Editing a minibinder against a Leptospiraceae putative kinase

The target was a putative kinase from Leptospiraceae, or possibly one domain of it.

Target sequence: MVNPSKHADYGKVVRIQIPSNPRFISHTRNYFFHLCLEHGFSLFDSMDLKLVIGEAITNIIRHAYSGQTNKPIFIEIQFDKDRVEIKLRDYGLKVEPKDLRSFDLSDYREHGIGLFMIRELTDYYFLDQSFEIGNQMVLIKRK

Starting binder sequence: RRSLKKIVEALASMADYLEEIGNKNAPEVKELLKEVTEIMKKPDLSIEDLEEISDKLIIILELIH

Co-folded model of the target and the binder:
């Protein structure tokens, strides 16, 4: 049997750093959208992922960095044959998902709608808080 | 798309909430959602249609954040 990792190594990691300034969200959305199309995601899924990365960055700015605009956000994007993985790393306050656990996502409350969208539009969400400082959001979408 | 429909329904519920608490952006959010819904009714969505939906949803999210 041929070693699958040698033949299936589609795993190129695109690494981006942006400031926590909302003006960079649109640039990141558009770049990621086109990457998704180039890597074989459907037009619908690429549009969904465009929204997802914007909401993920917004969450970091609002909650980890409390609206500060000159903090670093590190984004790693890895496309595999059947999926994309996005990691968003910040060095802000550790955010607690307590609002997520108590949030009724069918309600018209204004808190948590971004996380609702992220979870609805992806196949996997994990907030890694094992780092000494900050958080890493991990998102996965399968084709 | 079912996921897009669920997102629009959640945003519509949020718009109703914004109106209830007196948020001045509620009417604009509702109008944008109406526009998105009309585009979604088309049997075949072009890339331009999807870009228009995406742009409007982004504006809605900015208005409610």
């Amino acid at each position: 049997m041929v070693n699958p990792s040698k033949h299936a190594d589609y795993g190129k990691v695109v690494r981006i750093q942006i400031p926590s300034n909302p003006r960079f969200i649109s640039h990141t959305r558009n770049y990621f959208f086109h990457l998704c199309l180039e890597h074989g995601f459907s037009l619908f899924d690429s549009m969904d992922l465009k929204l997802v990365i914007g909401e993920a960055i917004t969450n970091i700015i609002r909650h980890a960095y409390s609206g500060q605009t000159n903090k670093p956000i590190f984004i790693e994007i890895q496309f595999d044959k059947d999926r994309v993985e996005i990691k968003l790393r910040d060095y802000g306050l550790k955010v607690e998902p307590k609002d997520l656990r108590s949030f009724d996502l069918s309600d018209y409350r204004e808190h948590g709608i971004g996380l609702f969208m992220i979870r609805e539009l992806t196949d996997y969400y994990f907030l890694d808080q094992s780092f000494e400082i900050g958080n890493q959001m991990v998102l996965i979408k399968r084709k | 798309r079912r996921s897009l429909k669920k997102i629009v329904e959640a945003l519509a519920s949020m718009a109703d909430y914004l109106e209830e608490i007196g948020n001045k952006n509620a009417p604009e959010v509702k109008e944008l959602l109406k526009e998105v819904t009309e585009i979604m009714k088309k049997p075949d969505l072009s890339i331009e249609d999807l870009e228009e939906i995406s742009d409007k949803l982004i504006i809605i999210l900015e208005l409610i954040h």

All structures and binding effects described here came from computation rather than measurement.

1. I58->K. In the starting design, the binder's I58 sat in helix 3, against target residues R29 and L51. Predicted binding was much weaker, so the start remained the working design. The lysine still reached R29 but lost L51, and binder H65 came away from target T58. A positive charge was probably a poor match for a leucine and an already positive arginine.

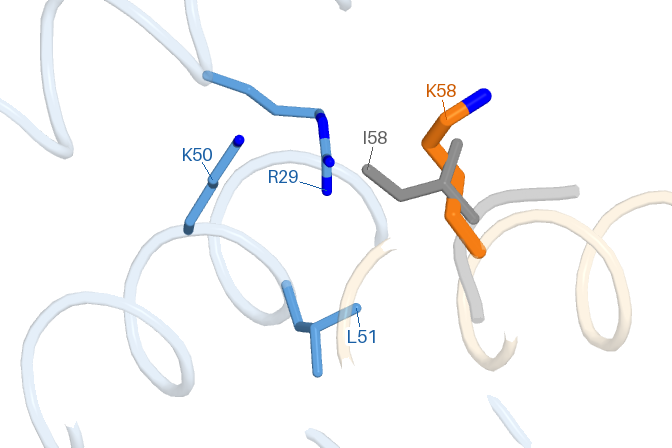
I58->K is shown near target R29, K50 and L51, with the old side chain gray, the new one orange and target residues blue. The close-ups each come from a single predicted structure, whose polar contacts are dashed; the text counts only contacts that most of the models share.

2. S3->T + I58->W + H65->Y. S3, in helix 1, had grazed target E120 and L121, I58 had touched R29 and L51, and the terminal H65 had hydrogen-bonded to E55 and leaned on T58. This mutant was inferior by the score and was dropped. Both new aromatic residues reached more of the target, while binder I7 lost target L121. The larger rings may have shifted the binder's seating.

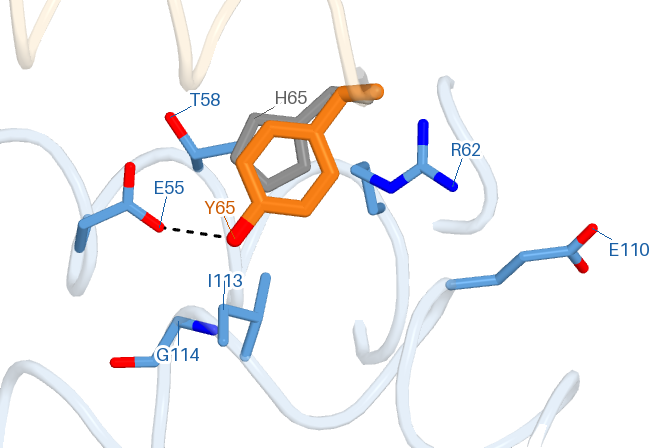
H65->Y is shown with nearby target residues, including E55, T58, R62 and G114.

3. S13->Q + S46->W + L50->V. Neither serine had steady target contacts, whereas L50, in helix 3, had rested on target L43, F44 and M47. Predicted binding was stronger, and this became the working design. V50 kept the same partners, Q13 brushed target L105, W46 brushed target L43, and binder S54 gained a hydrogen bond to target K50. Helix 3 may have settled more comfortably, though no single edit could be credited.

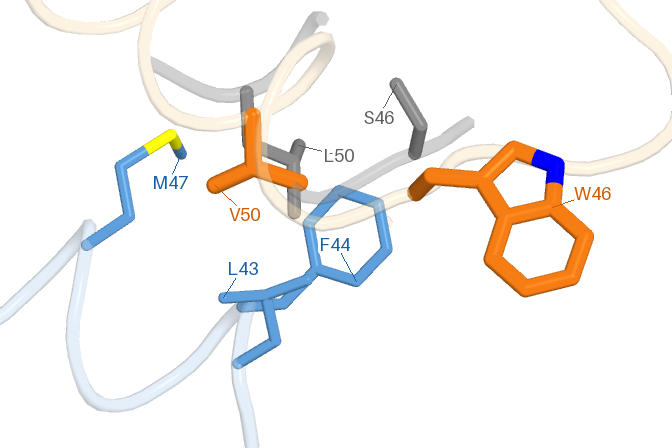
L50->V and S46->W appear beside target L43, F44 and M47.

4. H65->R. In the new working design, the binder's last residue lay against target R62. The edit was predicted to strengthen binding and was carried forward. R65 formed a salt bridge with target E55 and touched T58 and R62. Pairing a long, positive side chain with the glutamate apparently outweighed any repulsion from R62.

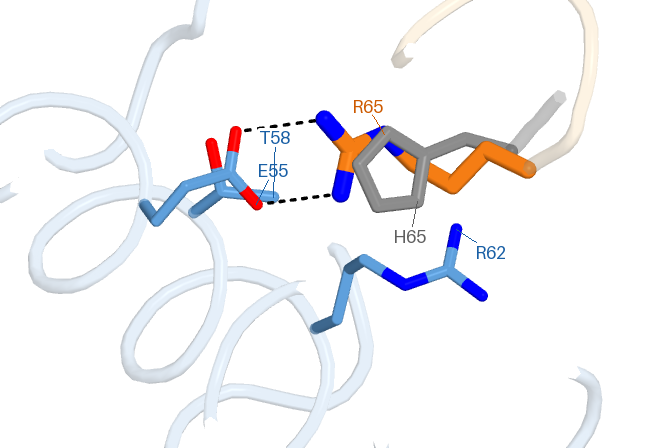
H65->R is drawn with target E55, T58 and R62.

5. L11->I + I58->T + R65->H. L11, in helix 1, had touched target I113, I58 had met R29 and L51, and R65 had paired with E55. The combination was predicted to be strongly deleterious and was discarded. I11 kept its partner, but the new threonine lost target L51 while hydrogen-bonding to R29, and H65 lacked the salt bridge. Binder S54 also left target M47 and K50. The new hydrogen bonds seemed a poor exchange for the lost packing and charge pairing.

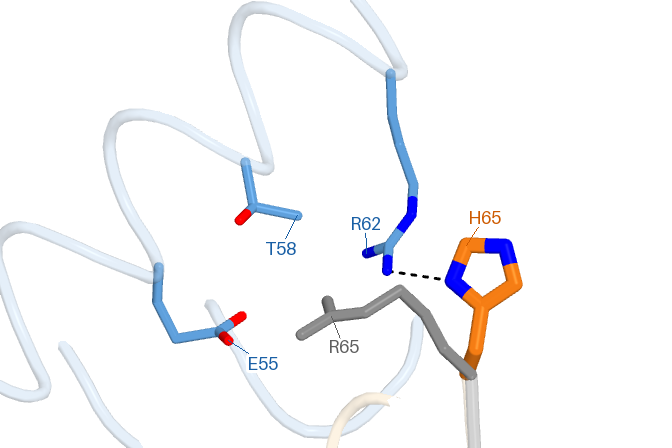
R65->H is shown alongside target E55, T58 and R62.

6. L4->Y + I7->H + R65->H. In helix 1, L4 had contacted target F44 and M47, and I7 had nestled among F116, M117, E120 and L121; R65 had supplied the salt bridge. The mutant was far inferior to the working design by the score. Y4 lost target M47, and H65 made hydrogen bonds in place of the bridge. H7 kept all its neighbors, but its polar ring probably suited that largely hydrophobic pocket poorly.

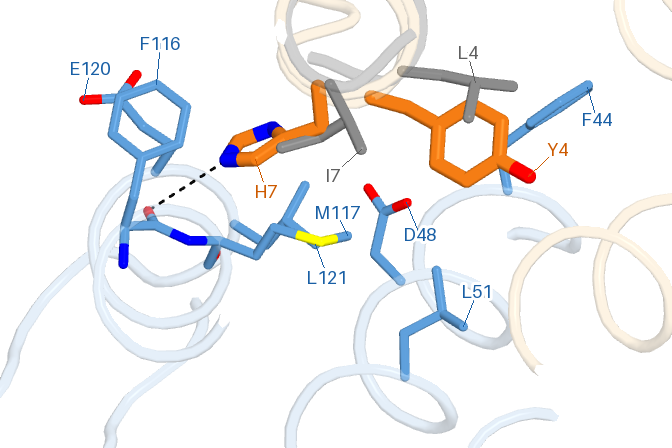
I7->H and L4->Y appear among target residues including F44, F116, M117 and L121.

7. R1->I + S3->N + R65->G. R1 had lain on target F44, S3 had skimmed D48, E120 and L121, and R65 had engaged E55, T58 and R62. Predicted binding was weaker, and the working design stood. I1 still touched target F44 and N3 settled on L121, but G65 offered only a backbone hydrogen bond to R62. The missing salt bridge was a plausible cause, although binder K6 also lost target E120.

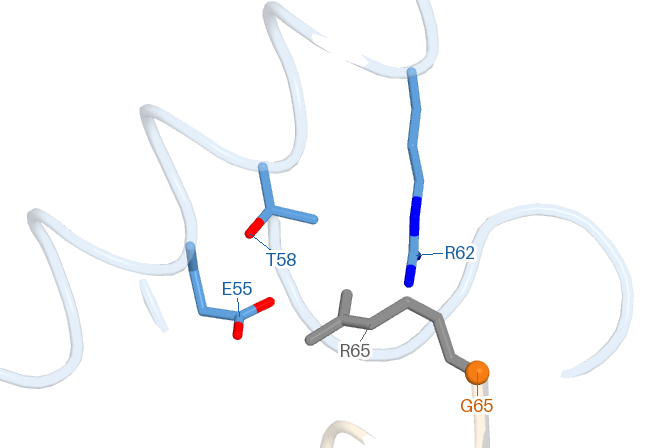
R65->G is pictured with target E55, T58 and R62.

8. Q13->S + P27->E + V50->L. Q13 had lightly touched target L105, P27 in helix 2 had no lasting target contact, and V50 had met target F33, L43 and M47. These edits were predicted to weaken binding and were not kept. L50 touched target F44 instead of F33, S13 still grazed L105, and E27 stayed off the interface. Together with mutant 3, this suggested that valine fitted position 50 better, though neither mutant isolated it.

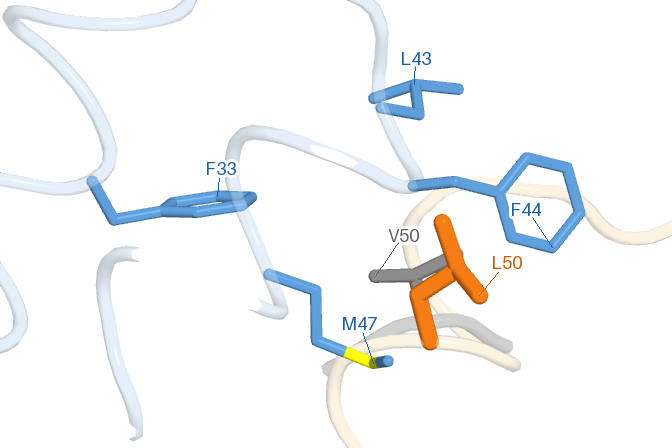
V50->L is shown near target F33, L43, F44 and M47.

9. I7->L + L61->Y. I7 had occupied the target pocket of F116, M117, E120 and L121, while L61, in helix 3, had touched target E55 and M117. Predicted binding was far weaker than for the working design. L7 lost E120 and L121, and Y61 traded E55 for target I113. Leucine is the same size as isoleucine but branches farther from the backbone, so shape may have mattered, as may the tyrosine's bulk.

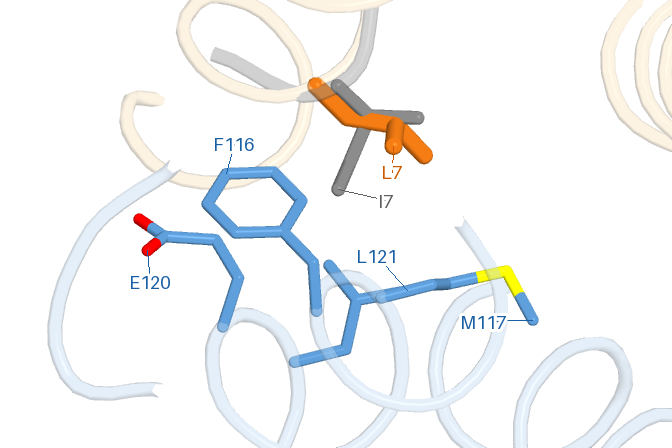
I7->L is drawn with target F116, M117, E120 and L121.

10. R1->H. The binder's first residue had rested on target F44. The edit was predicted to be neutral, leaving the working design in place. Histidine touched F44 too, suggesting that this contact did not depend on arginine's charge.

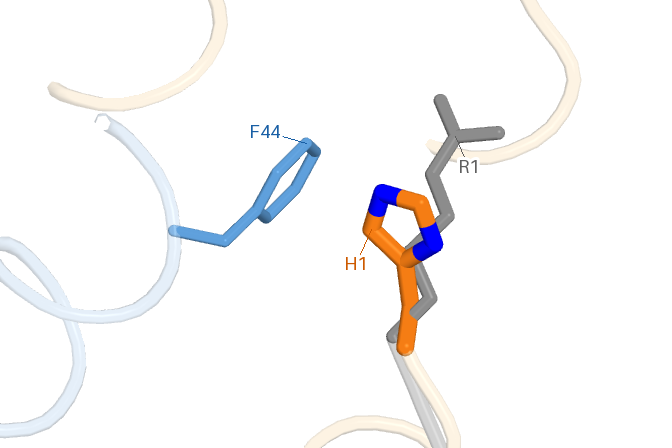
R1->H appears next to target F44.

11. I7->Y + V50->I. I7 had contacted target F116, M117, E120 and L121, and V50 had contacted F33, L43 and M47. Far inferior by the score, this mutant was set aside. I50 kept its partners and added target F44, whereas Y7 reached I113 and lost E120 and L121. The tyrosine looked the likelier problem, perhaps being too large to sit where isoleucine had.

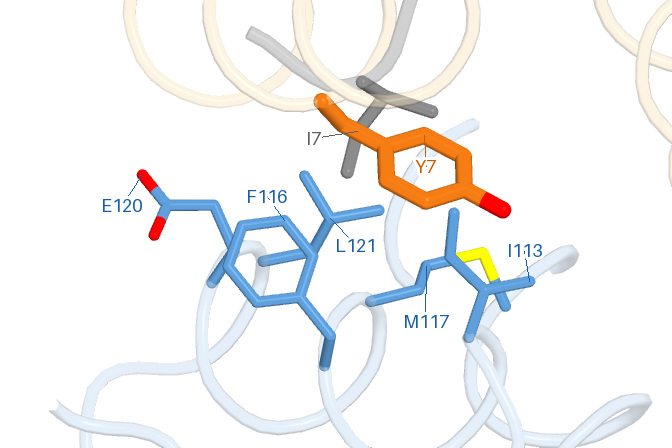
I7->Y is shown with target I113, F116, M117, E120 and L121.

12. R1->K. The arginine's partner was again target F44. Predicted binding was essentially unchanged, and R1 was retained. Lysine made the same contact, consistent with a tolerant chain end.

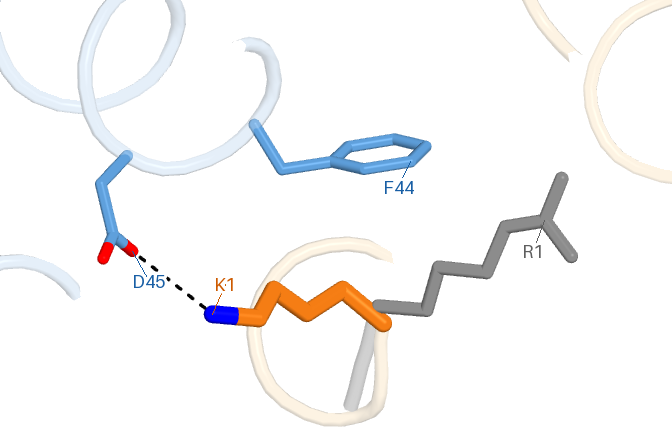
R1->K is pictured beside target F44 and D45.

13. M14->W + E51->H. M14, in helix 1, had lain against target Y108 and R109, and binder E51, in helix 3, had only grazed target F33 and H34. The pair was predicted to be neutral and was not adopted. W14 gained target F103 and L105, kept Y108 and lost R109, while H51 settled on F33. The added contacts brought no evident benefit, for reasons that were unclear.

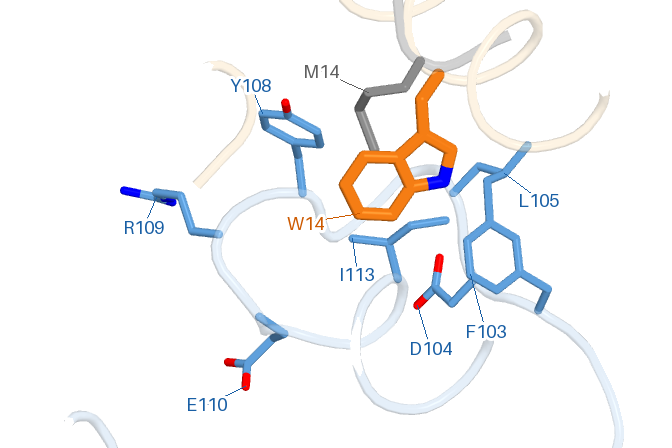
M14->W appears among target residues including F103, L105, Y108 and R109.

14. L11->D + L61->V. L11 had touched target I113, and L61 had touched E55 and M117. By the score, the mutant was level with the working design, which stayed. D11 made no stable target contact, but V61 took over I113, binder L18 reached target R109, and binder S3 hydrogen-bonded to the backbone of target E120. These gains may have offset the loss of the leucines.

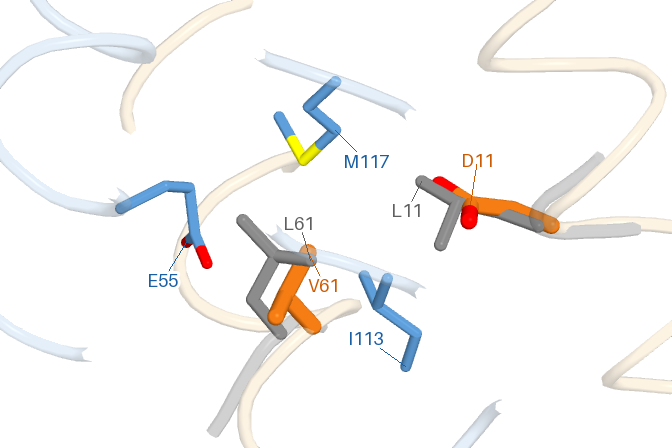
L61->V and L11->D are drawn with target E55, I113 and M117.

15. V50->R + I58->Y + L61->Y. Along helix 3, V50 had faced target F33, L43 and M47, I58 had faced R29 and L51, and L61 had faced E55 and M117. The edits were predicted to weaken binding greatly and were rejected. The binder could not be placed reliably, so there were no contacts to interpret. A charge and two large rings may have been too much for this hydrophobic face.

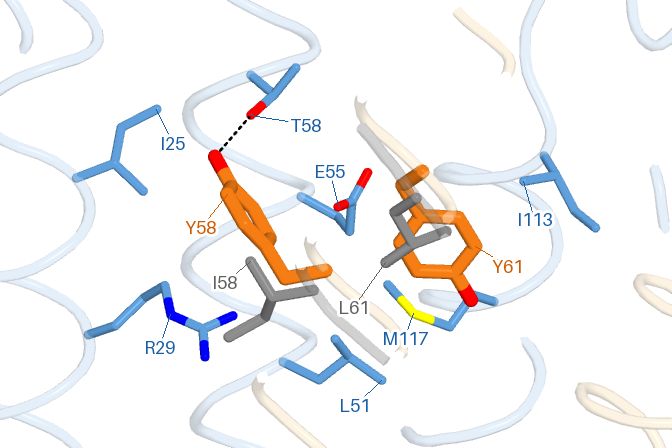
I58->Y and L61->Y are shown with target residues including R29, L51, E55 and M117.

16. I58->Q. The isoleucine had spanned target R29 and L51. Predicted binding was much weaker, so I58 stayed. Like lysine and threonine before it, glutamine kept R29 and lost L51, and binder S54 swapped target M47 and K50 for a hydrogen bond to R29. Since the tryptophan mutant had kept L51 without benefit, this position probably needed a compact shape as well as hydrophobicity.

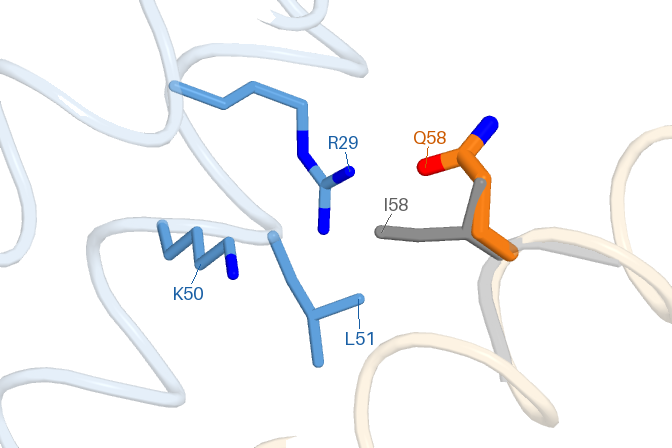
I58->Q is pictured near target R29, K50 and L51.

17. I7->V + M14->I. I7 had sat among target F116, M117, E120 and L121, and M14 against Y108 and R109. The pair was predicted to be beneficial and entered the working design. V7 lost F116 but, unlike leucine or tyrosine, held on to E120 and L121. I14 touched target F103, Y108 and I113, binder S3 hydrogen-bonded to the backbone of target E120, and binder Y17 gained target Y108. The shorter, beta-branched side chains may have let helix 1 sit closer, though their contributions could not be separated.

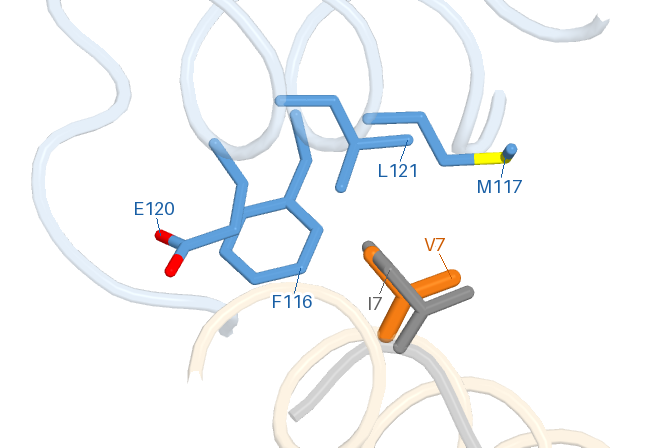
I7->V is shown with target F116, M117, E120 and L121.

Mutant 17 was the best design overall, with far stronger predicted binding than the start and a confidently modelled interface. It carried I7->V + S13->Q + M14->I + S46->W + L50->V + H65->R.

Final binder sequence: RRSLKKVVEALAQIADYLEEIGNKNAPEVKELLKEVTEIMKKPDLWIEDVEEISDKLIIILELIR

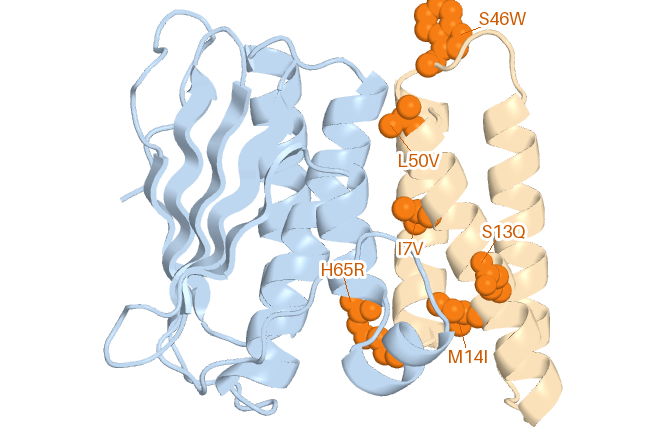
The whole final complex is shown with the target pale blue, the binder pale orange and side chains that differ from the start as orange spheres.

Against this target, the predictions favored compact hydrophobic side chains along binder helices 1 and 3. The clearest case was isoleucine at position 58, against target R29 and L51. Combined edits also pointed to valine or isoleucine at 7, by target M117, E120 and L121; isoleucine at 14, by target F103, Y108 and I113; and valine at 50, on target F33, L43 and M47. At position 65, they favored an arginine paired with target E55.

Binder position 1 tolerated histidine or lysine, and valine at 61 was accepted alongside aspartate at 11. The predictions argued against polar or charged residues at 58 and, less directly, against leucine, histidine or tyrosine at 7, large aromatics at 58 or 61, and giving up the terminal salt bridge.